# Designing a minibinder for a bacterial glutamine amidotransferase-related protein

The target was a glutamine amidotransferase-related protein from bacteria.

Target sequence: MDGLLTDGRPFLAVCLSHQVVGHRLGLRLPRREVPNQGVQKEIDLFGHRECVGFYNSFSLRSAADQVLAAGIGPVEICRDVSGEVHGLRGPFFATIQFHAESVLTRDGVRILGRLLTDILAHHTSYAMAQELPIT

Starting binder: NDDDLEVLVPDPDEENSPALARRWERLFERILREFERELKRAGGASRRRIRRIIRMLRRIIRRFKRRRRRQ

Modelled complex:
């Protein structure tokens, strides 16, 4: 995980890996009062209403919609009104708490396809910024 | 490499979860087919972007297949 973030290598992180990334960025990761044990929820995922499956006992939390991560750049925090984080979108990566591969997730193909497109687009801009000439 | 995207899912190579690893492989295969269909309709800069995504997806799927076979 640290190598991917340090080197700016593009990645998608799901569930446990999403939690590791968020915690690495300074977000709290408390245990949920009521664990999700195969629960379908409708969420706002980066401006799109999606119906997705959750299986987590821990959840990232944030009071903000963005964090500026040292050495990485701005990271968008997708959270609900209570502060529970469902996803992160950074300069070369995206993360999600839910399982896009689950039968409880509608349109997992479209959801992941959009996230992969975002990662590639962001990484292209990030990589170009890193290729500054040295004279 | 620009086309190398790492996918970090819970224990995709874990011996006790071959069904979960297979679900991810199948999901990426479905995504690949969607972008292949989009390529047929795309023009200009959209074609270049879609081709790049297709290459990335093929590499992801190959990595999942290699990891599963080591289980």
């Amino acid at each position: 995980m640290d190598g991917l973030l340090t080197d700016g290598r593009p990645f998608l992180a799901v569930c446990l890996s999403h939690q590791v990334v968020g915690h690495r960025l300074g977000l709290r990761l408390p245990r949920r009062e009521v664990p999700n044990q195969g629960v379908q929820k409708e969420i706002d995922l980066f401006g799109h209403r999606e119906c997705v499956g959750f299986y987590n006992s821990f959840s990232l939390r944030s009071a903000a919609d963005q964090v500026l991560a040292a050495g990485i750049g701005p990271v968008e925090i997708c959270r609900d009104v209570s502060g529970e984080v469902h996803g992160l979108r950074g300069p070369f990566f995206a993360t999600i708490q839910f399982h896009a591969e689950s039968v409880l997730t509608r349109d997992g193909v479209r959801i992941l396809g959009r996230l992969l497109t975002d990662i590639l687009a962001h990484h292209t801009s990030y990589a170009m910024a890193q290729e500054l000439p040295i004279t | 490499n620009d086309d190398d995207l790492e996918v970090l899912v819970p224990d995709p190579d874990e011996e006790n979860s071959p069904a979960l690893a297979r679900r991810w492989e199948r999901l990426f295969e479905r995504i690949l087919r969607e972008f292949e269909r989009e390529l047929k309709r795309a023009g200009g800069a959209s074609r270049r972007r879609i081709r790049r995504i297709i290459r990335m997806l093929r590499r992801i799927i190959r990595r999942f297949k290699r990891r599963r076979r080591r289980q």

Every structure and binding outcome here was predicted by computer, and none was measured.

1. The first mutant put L8F, W24N and R26N into the starting binder, which remained the working design until a mutant beat it. Binder L8 had touched target M1, L4 and A13, and W24 had rested against target V14, E101 and L112. R26 had no regular partner. The trio was predicted to be highly unfavorable to binding. No reliable bound structure emerged, so the cause was uncertain, though asparagine would cover little of the hydrophobic surface beneath the tryptophan.

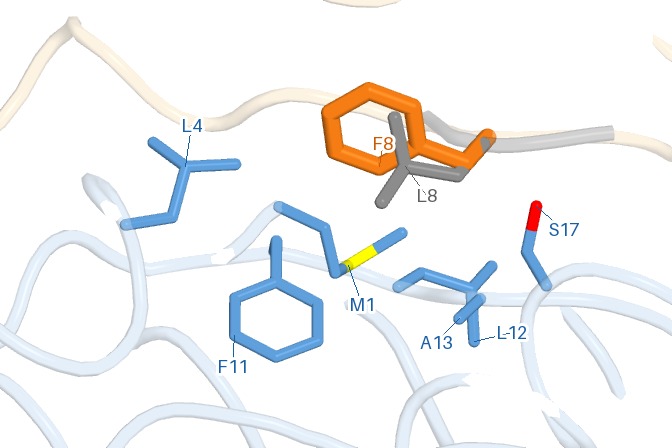
L8F near target M1, L4, F11 and A13, with the old side chain gray, the new one orange and target residues blue. In every panel, a dashed line is a polar contact in that particular model; a bond that most other predictions lack is treated as absent in the text.

2. W24R and F35N replaced two aromatics in the binder's first helix, the tryptophan over target V14, E101 and L112 and the phenylalanine against target G113. Predicted binding worsened. R24 formed a salt bridge with E101 but left V14 and L112, while N35 had no steady contact. The charge pair apparently did not repay the lost nonpolar packing.

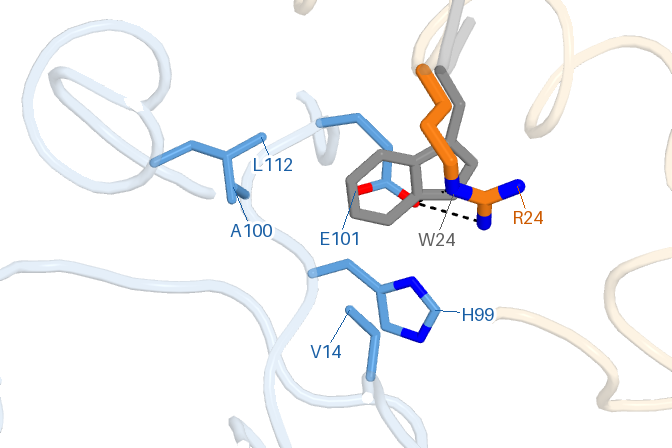
W24R beside target V14, E101 and L112.

3. W24Y and F35T changed the same two residues, the partners of target V14, E101, L112 and G113. Estimated affinity fell far below that of the working design. Y24 hydrogen-bonded to E101 without reaching V14 or L112, and T35 lost G113. Both replacements may have been too small to span their sites.

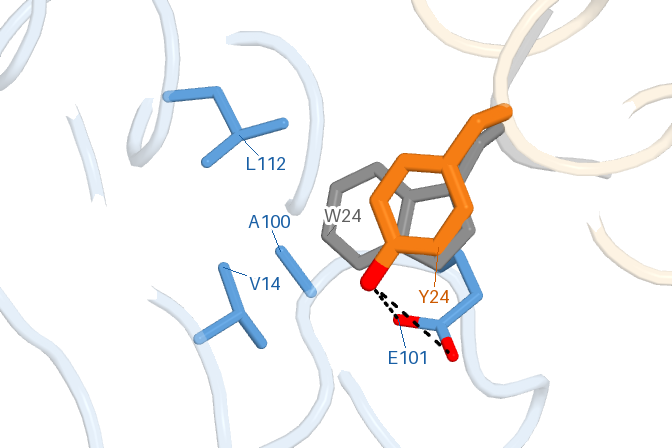
W24Y beside target V14, E101 and L112.

4. R23E, F28N and R30E all fell in the first helix, where R23 had leaned on target E101, F28 had grazed target L112 and L116, and R30 had met target V109. Together they seemed strongly unfavorable in the prediction, which gave no trustworthy placement of the binder. A glutamate near E101 could have been repelled, and losing F28 could have loosened the binder's core.

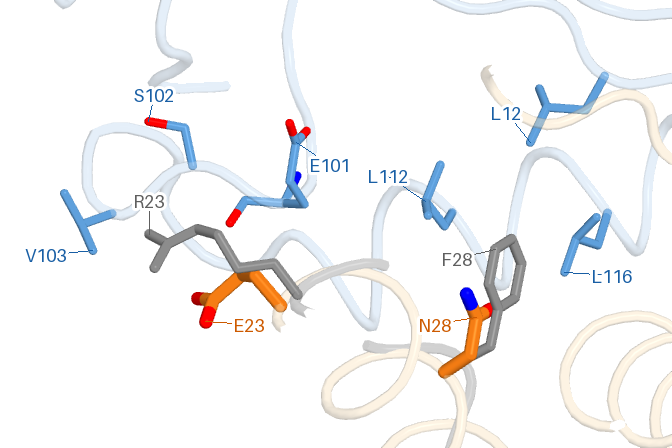
R23E and F28N, overlaid on the earlier design's pose, near target E101, L112 and L116.

5. This mutant combined D4N, E6Y, R23L and R52Q. In the binder's opening loop, D4 had brushed target P10, while E6 had touched target L4 and made backbone hydrogen bonds with P10 and L12. R23 had met target E101, and R52, in the second helix, had hydrogen-bonded to target T124. Modelled binding worsened. Y6 added target R9 and F11, and Q52 moved onto target L120, but L23 lost E101. That loss may have mattered, although no substitution was isolated.

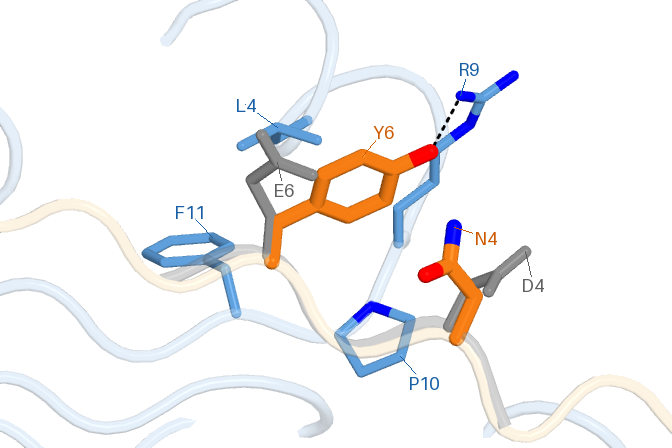
E6Y and D4N beside target L4, R9, P10 and F11.

6. E6L and P10I altered the loop running along the target's F11–V14 strand. Binder E6 had touched target L4, and binder P10 had touched target C15. Affinity was estimated to be much lower. L6 kept its backbone bonds but lost L4, and I10 met target L16 instead of C15. Between them, binder L8 lost target M1, A13 and a hydrogen bond to S17, suggesting a poorly seated loop.

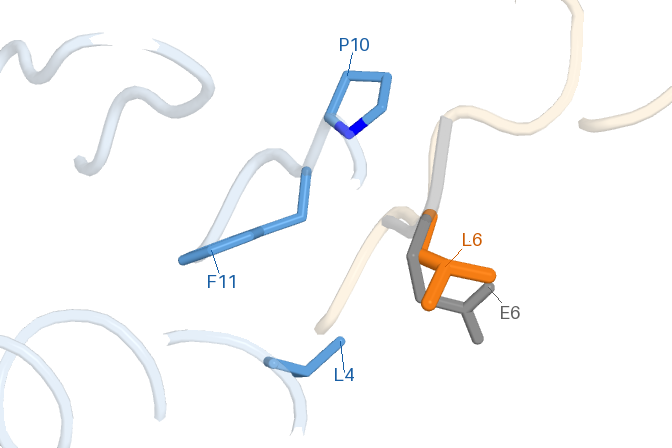
E6L beside target L4, P10 and F11.

7. W24F, L27F and I53S involved both helices. Alongside W24's site at target V14, E101 and L112, binder L27 had covered target A100, E101, V109 and L112, while I53 had met target T117 and L120. The combination was predicted to be unfavorable. F27 added target G108, but F24 kept only E101 and S53 scarcely reached its partners. Thinner hydrophobic coverage at 24 and 53 was a plausible cause.

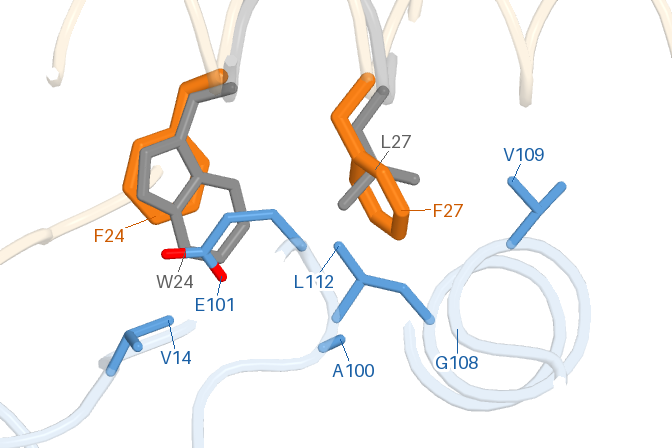
L27F and W24F among target V14, A100, E101, G108, V109 and L112.

8. Next came L8E, L27F, F35Y and R52P. The old residues had contacted, respectively, target M1, L4 and A13; the patch around V109; G113; and T124. Computed binding worsened sharply. E8 kept the leucine's side-chain neighbors but lost the bond to target S17, Y35 hydrogen-bonded to target G113 and T117, and P52 only skimmed target L120. A charge in a nonpolar site and a proline in a helix were both likely liabilities.

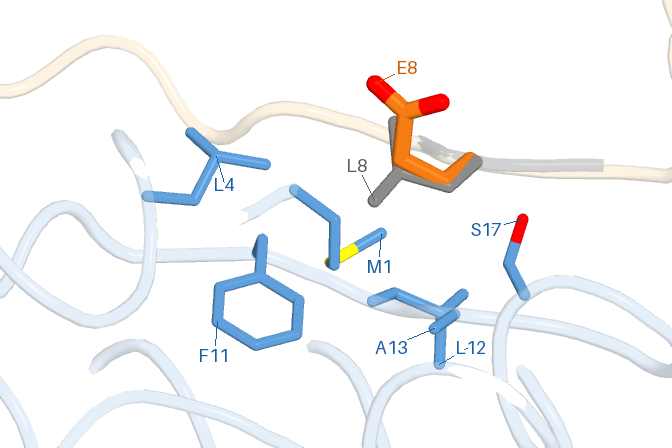
L8E among target M1, L4, F11 and A13.

9. L8Q arrived with E34N, F35L and R49N. Binder L8 had sat among target M1, L4 and A13, E34 had grazed target V109, F35 had met target G113, and R49 had lacked a steady partner. Estimated affinity was far lower. Q8 lost M1 and the S17 bond, and L35 lost G113, while the asparagines made only glancing contacts. Position 8 seemed ill suited to polar side chains, even uncharged ones.

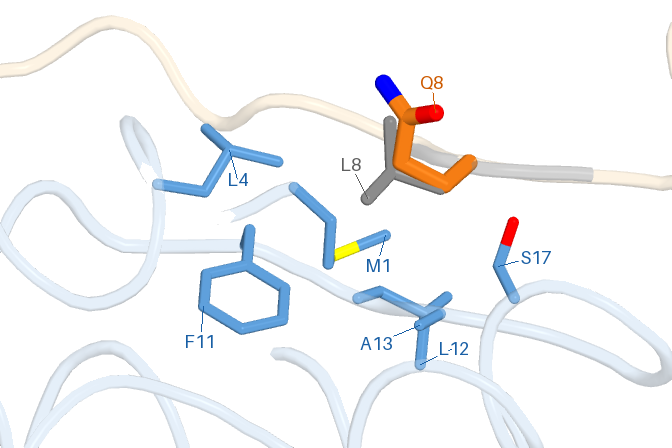
L8Q among target M1, L4, F11 and A13.

10. L8F, P10N and R52Q replaced the leucine at target M1, L4 and A13, the proline at target C15 and the arginine bonded to target T124. The set was predicted to favor binding, and this mutant became the working design. F8 gave up the S17 bond but added target F11 and kept its backbone pairing with L12 and V14. N10 lay lightly near target V14, L16 and S17, and Q52 met target L120. The ring may have filled its nonpolar site better, though the credit belonged to all three substitutions jointly.

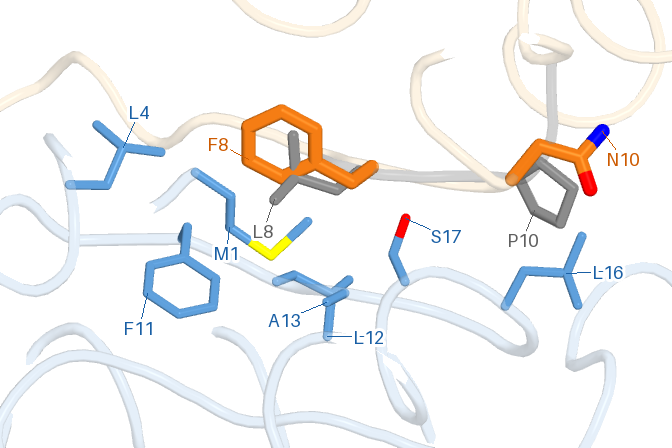
L8F and P10N near target M1, L4, F11, A13, L16 and S17.

11. I31V and I53L were conservative substitutions, one per helix. Binder I31 had touched target V109 and L112, and I53 had touched target T117 and L120. Predicted binding improved, and both were carried forward. V31 kept its partners, while L53 also reached target L116. Binder W24 gained a hydrogen bond to target E101, and F28 settled against L112, suggesting a closer fit to the target's helix.

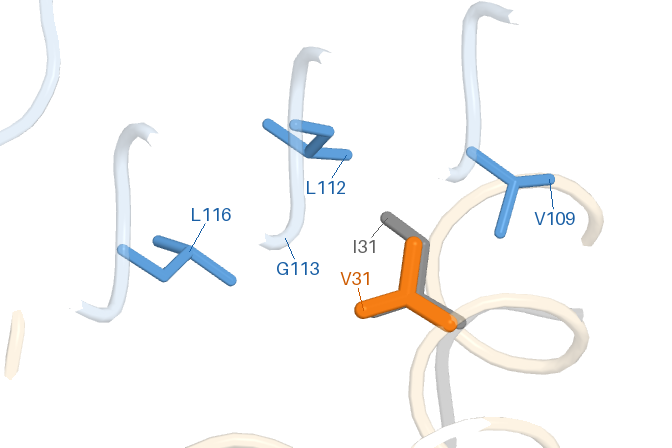
I31V beside target V109, L112, G113 and L116.

12. This mutant carried L5M, V7W, V31I and L53V. Binder L5 had nestled against target F11, L116 and I119, V7 had grazed L12, V31 had met V109 and L112, and L53 had spanned L116, T117 and L120. Estimated affinity dropped far below the working design's. The pose shifted, with M5 moving to target R9, W7 meeting target P10 and L120, and binder V7's neighbor E6 losing its backbone bonds. I31 kept its partners, but V53 held only L120. The bulky tryptophan may have pulled the loop out of register.

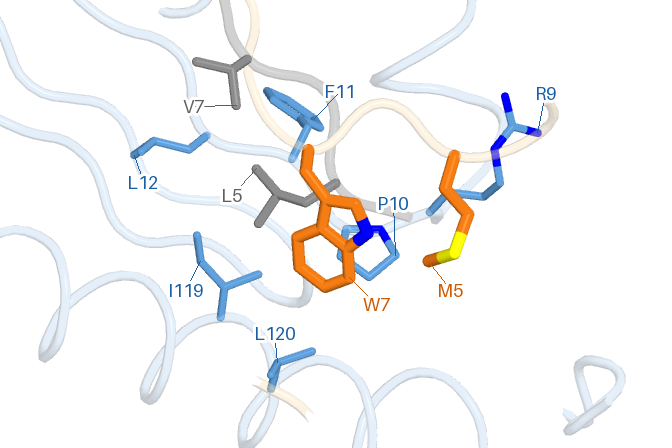
L5M and V7W, with the old binder overlaid on the new pose, near target R9, P10, F11, L12 and L120.

13. E6P, L27I, Q52R and R67I came next. Binder E6 had by now added a salt bridge to target R9 to its backbone pairing. L27 had covered target A100, E101, V109 and L112, Q52 had met target L120, and R67 had no regular partner. The set seemed highly unfavorable to predicted binding. P6 moved to target P10, I119 and L120, and binder L5 left its hydrophobic site. I27 traded A100 for G108, and R52 scarcely met L120. The slipped loop was the likeliest problem.

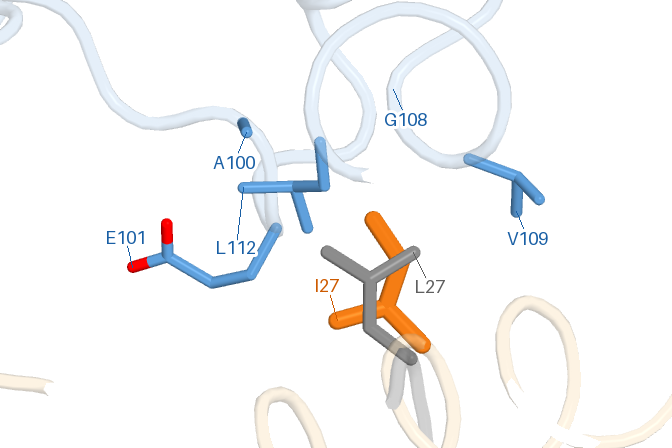
L27I among target A100, E101, G108, V109 and L112.

14. L5I, E6P and L20S changed the leucine at target F11, L116 and I119, the glutamate paired with the target's strand, and a first-helix leucine that had brushed target E101. Modelled binding worsened. S20 hydrogen-bonded to E101, but the pose shifted, I5 left its site, and binder F8 lost its backbone bonds to target L12 and V14. Proline has no backbone NH to donate, which may have encouraged a different pairing.

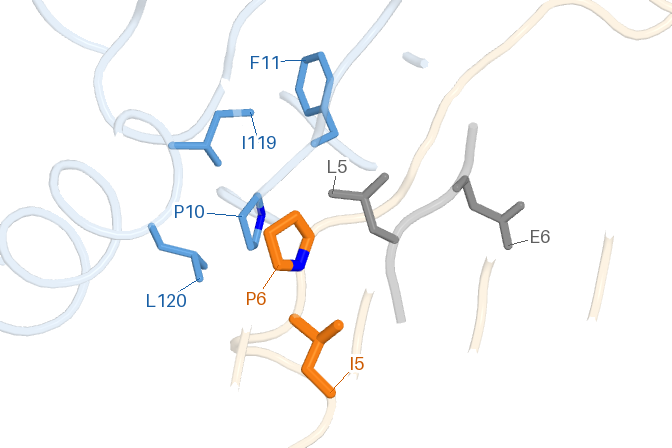
E6P and L5I, with the old binder overlaid on the new pose, near target P10, F11, I119 and L120.

15. N1S and P18A replaced the binder's first residue and a proline in its first helix, neither in steady contact with the target. Affinity was estimated to be close to that of the working design, which was retained. The new residues also stayed clear of the target, presumably explaining the indifference.

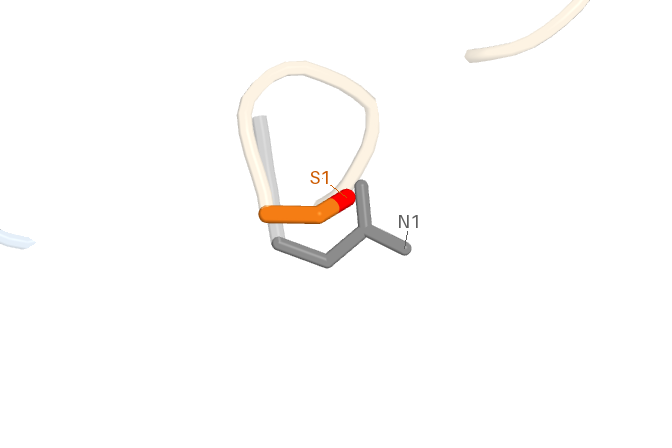
N1S, with no target residue close enough to draw.

16. E6P and L27I were then tested as a pair, replacing the glutamate bonded to target R9, P10 and L12 and the leucine over target A100, E101, V109 and L112. They were predicted to be strongly unfavorable. As in mutant 13, binder V7 took over the backbone bond to P10, and L5 lost target F11, L116 and I119. Q52R and R67I were therefore not needed for that slip.

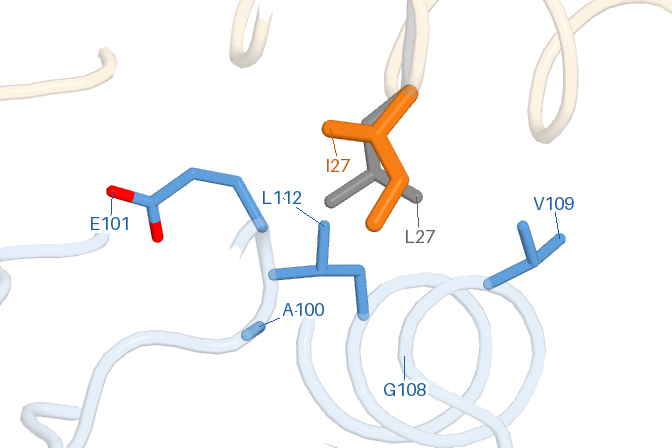
L27I beside target A100, E101, G108, V109 and L112.

17. R30E, F35W, R49L and L53F altered residues facing the target's helix, at V109, G113, A121 and the L116–L120 stretch respectively. Computed binding worsened greatly. E30 kept V109, but W35 only grazed T117, L49 lost A121, and F53 lost T117. Binder M56 and L57 both came away from L116, so the larger rings may have propped the helices apart.

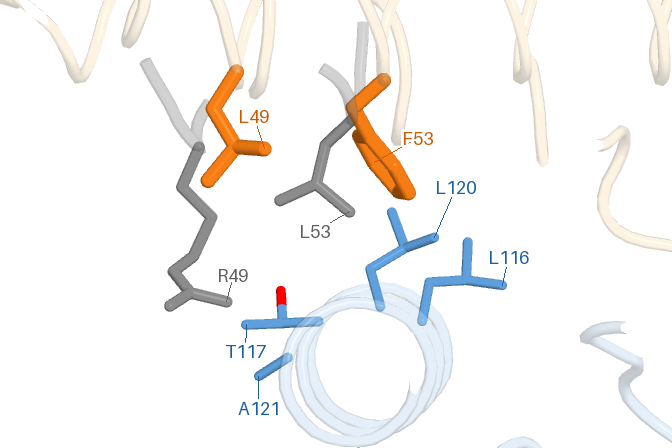
L53F and R49L beside target L116, T117, L120 and A121.

18. This mutant combined L5I, V31A, Q52E and L57V. The old residues had touched, in turn, target F11, L116 and I119; V109 and L112; L120; and L116. Estimated affinity stayed about level, and the working design was unchanged. I5 kept its site and added target P10, E52 kept L120, and A31 and V57 made lighter contact. These positions appeared to have some latitude, unless gains and losses cancelled.

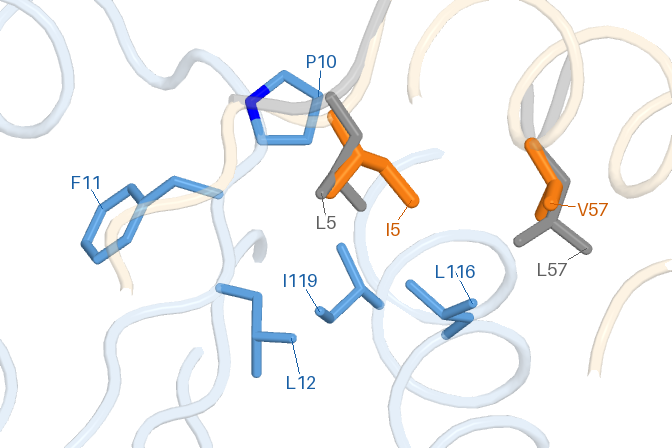
L5I and L57V near target P10, F11, L116 and I119.

19. E6P and L27I returned with E14G and L57T. Binder E6 had bonded to target R9, P10 and L12, and L27 had covered target A100, E101, V109 and L112. Loop residue E14 had no steady partner, and L57 had touched target L116. The combination was predicted to be favorable and became the working design. This time P6 kept target L4 and the backbone bond to L12, and binder L5 stayed seated. I27 met target E101, G108 and L112, G14 and T57 made only faint contacts, and binder P12 reached target Y55. Comparison with mutant 16 tied the reversal to E14G, L57T or both, perhaps because glycine let the loop relax.

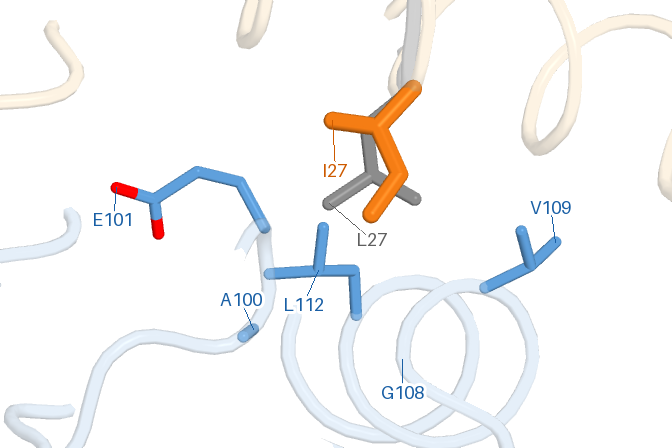
L27I against target A100, E101, G108, V109 and L112.

Mutant 19 was the best design overall, with a confidently modelled interface and far better predicted binding than the start. It carried E6P, L8F, P10N, E14G, L27I, I31V, R52Q, I53L and L57T.

Final binder: NDDDLPVFVNDPDGENSPALARRWERIFERVLREFERELKRAGGASRRRIRQLIRMTRRIIRRFKRRRRRQ

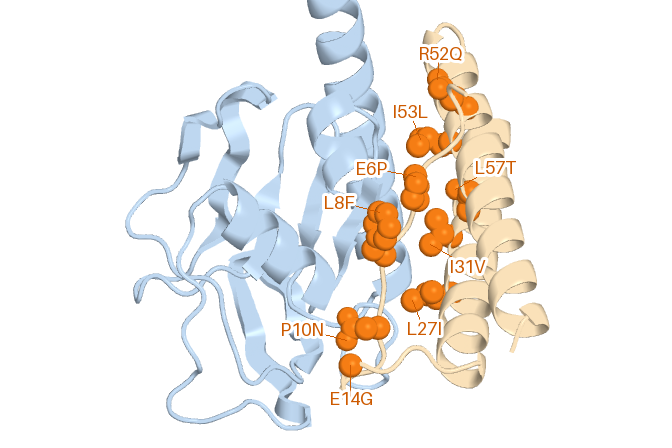
The final complex, with the target pale blue, the binder pale orange and side chains that differ from the start as orange spheres.

The predictions favored a binder whose loop paired, through the backbone of positions 6 and 8, with target L12 and V14. That loop did best with leucine or isoleucine at 5, against target F11, L116 and I119, and a large hydrophobic residue at 8, against target M1, L4 and F11. In the helices, the predictions favored tryptophan at 24 to span target V14, E101 and L112, with arginine at 23 beside E101. They also favored aliphatic residues at 27 and 31 and phenylalanines at 28 and 35, covering the target's helix from G108 to L116, and leucine at 53 against L116, T117 and L120.

The predictions argued against polar residues at 8, replacing W24 or F35, very small or aromatic residues at 53, and anything that slid the loop out of register. Proline at 6 was favored only alongside other substitutions, and new polar bonds did not rescue mutants that lost hydrophobic packing. Because the substitutions came in groups, each of these preferences remained an inference.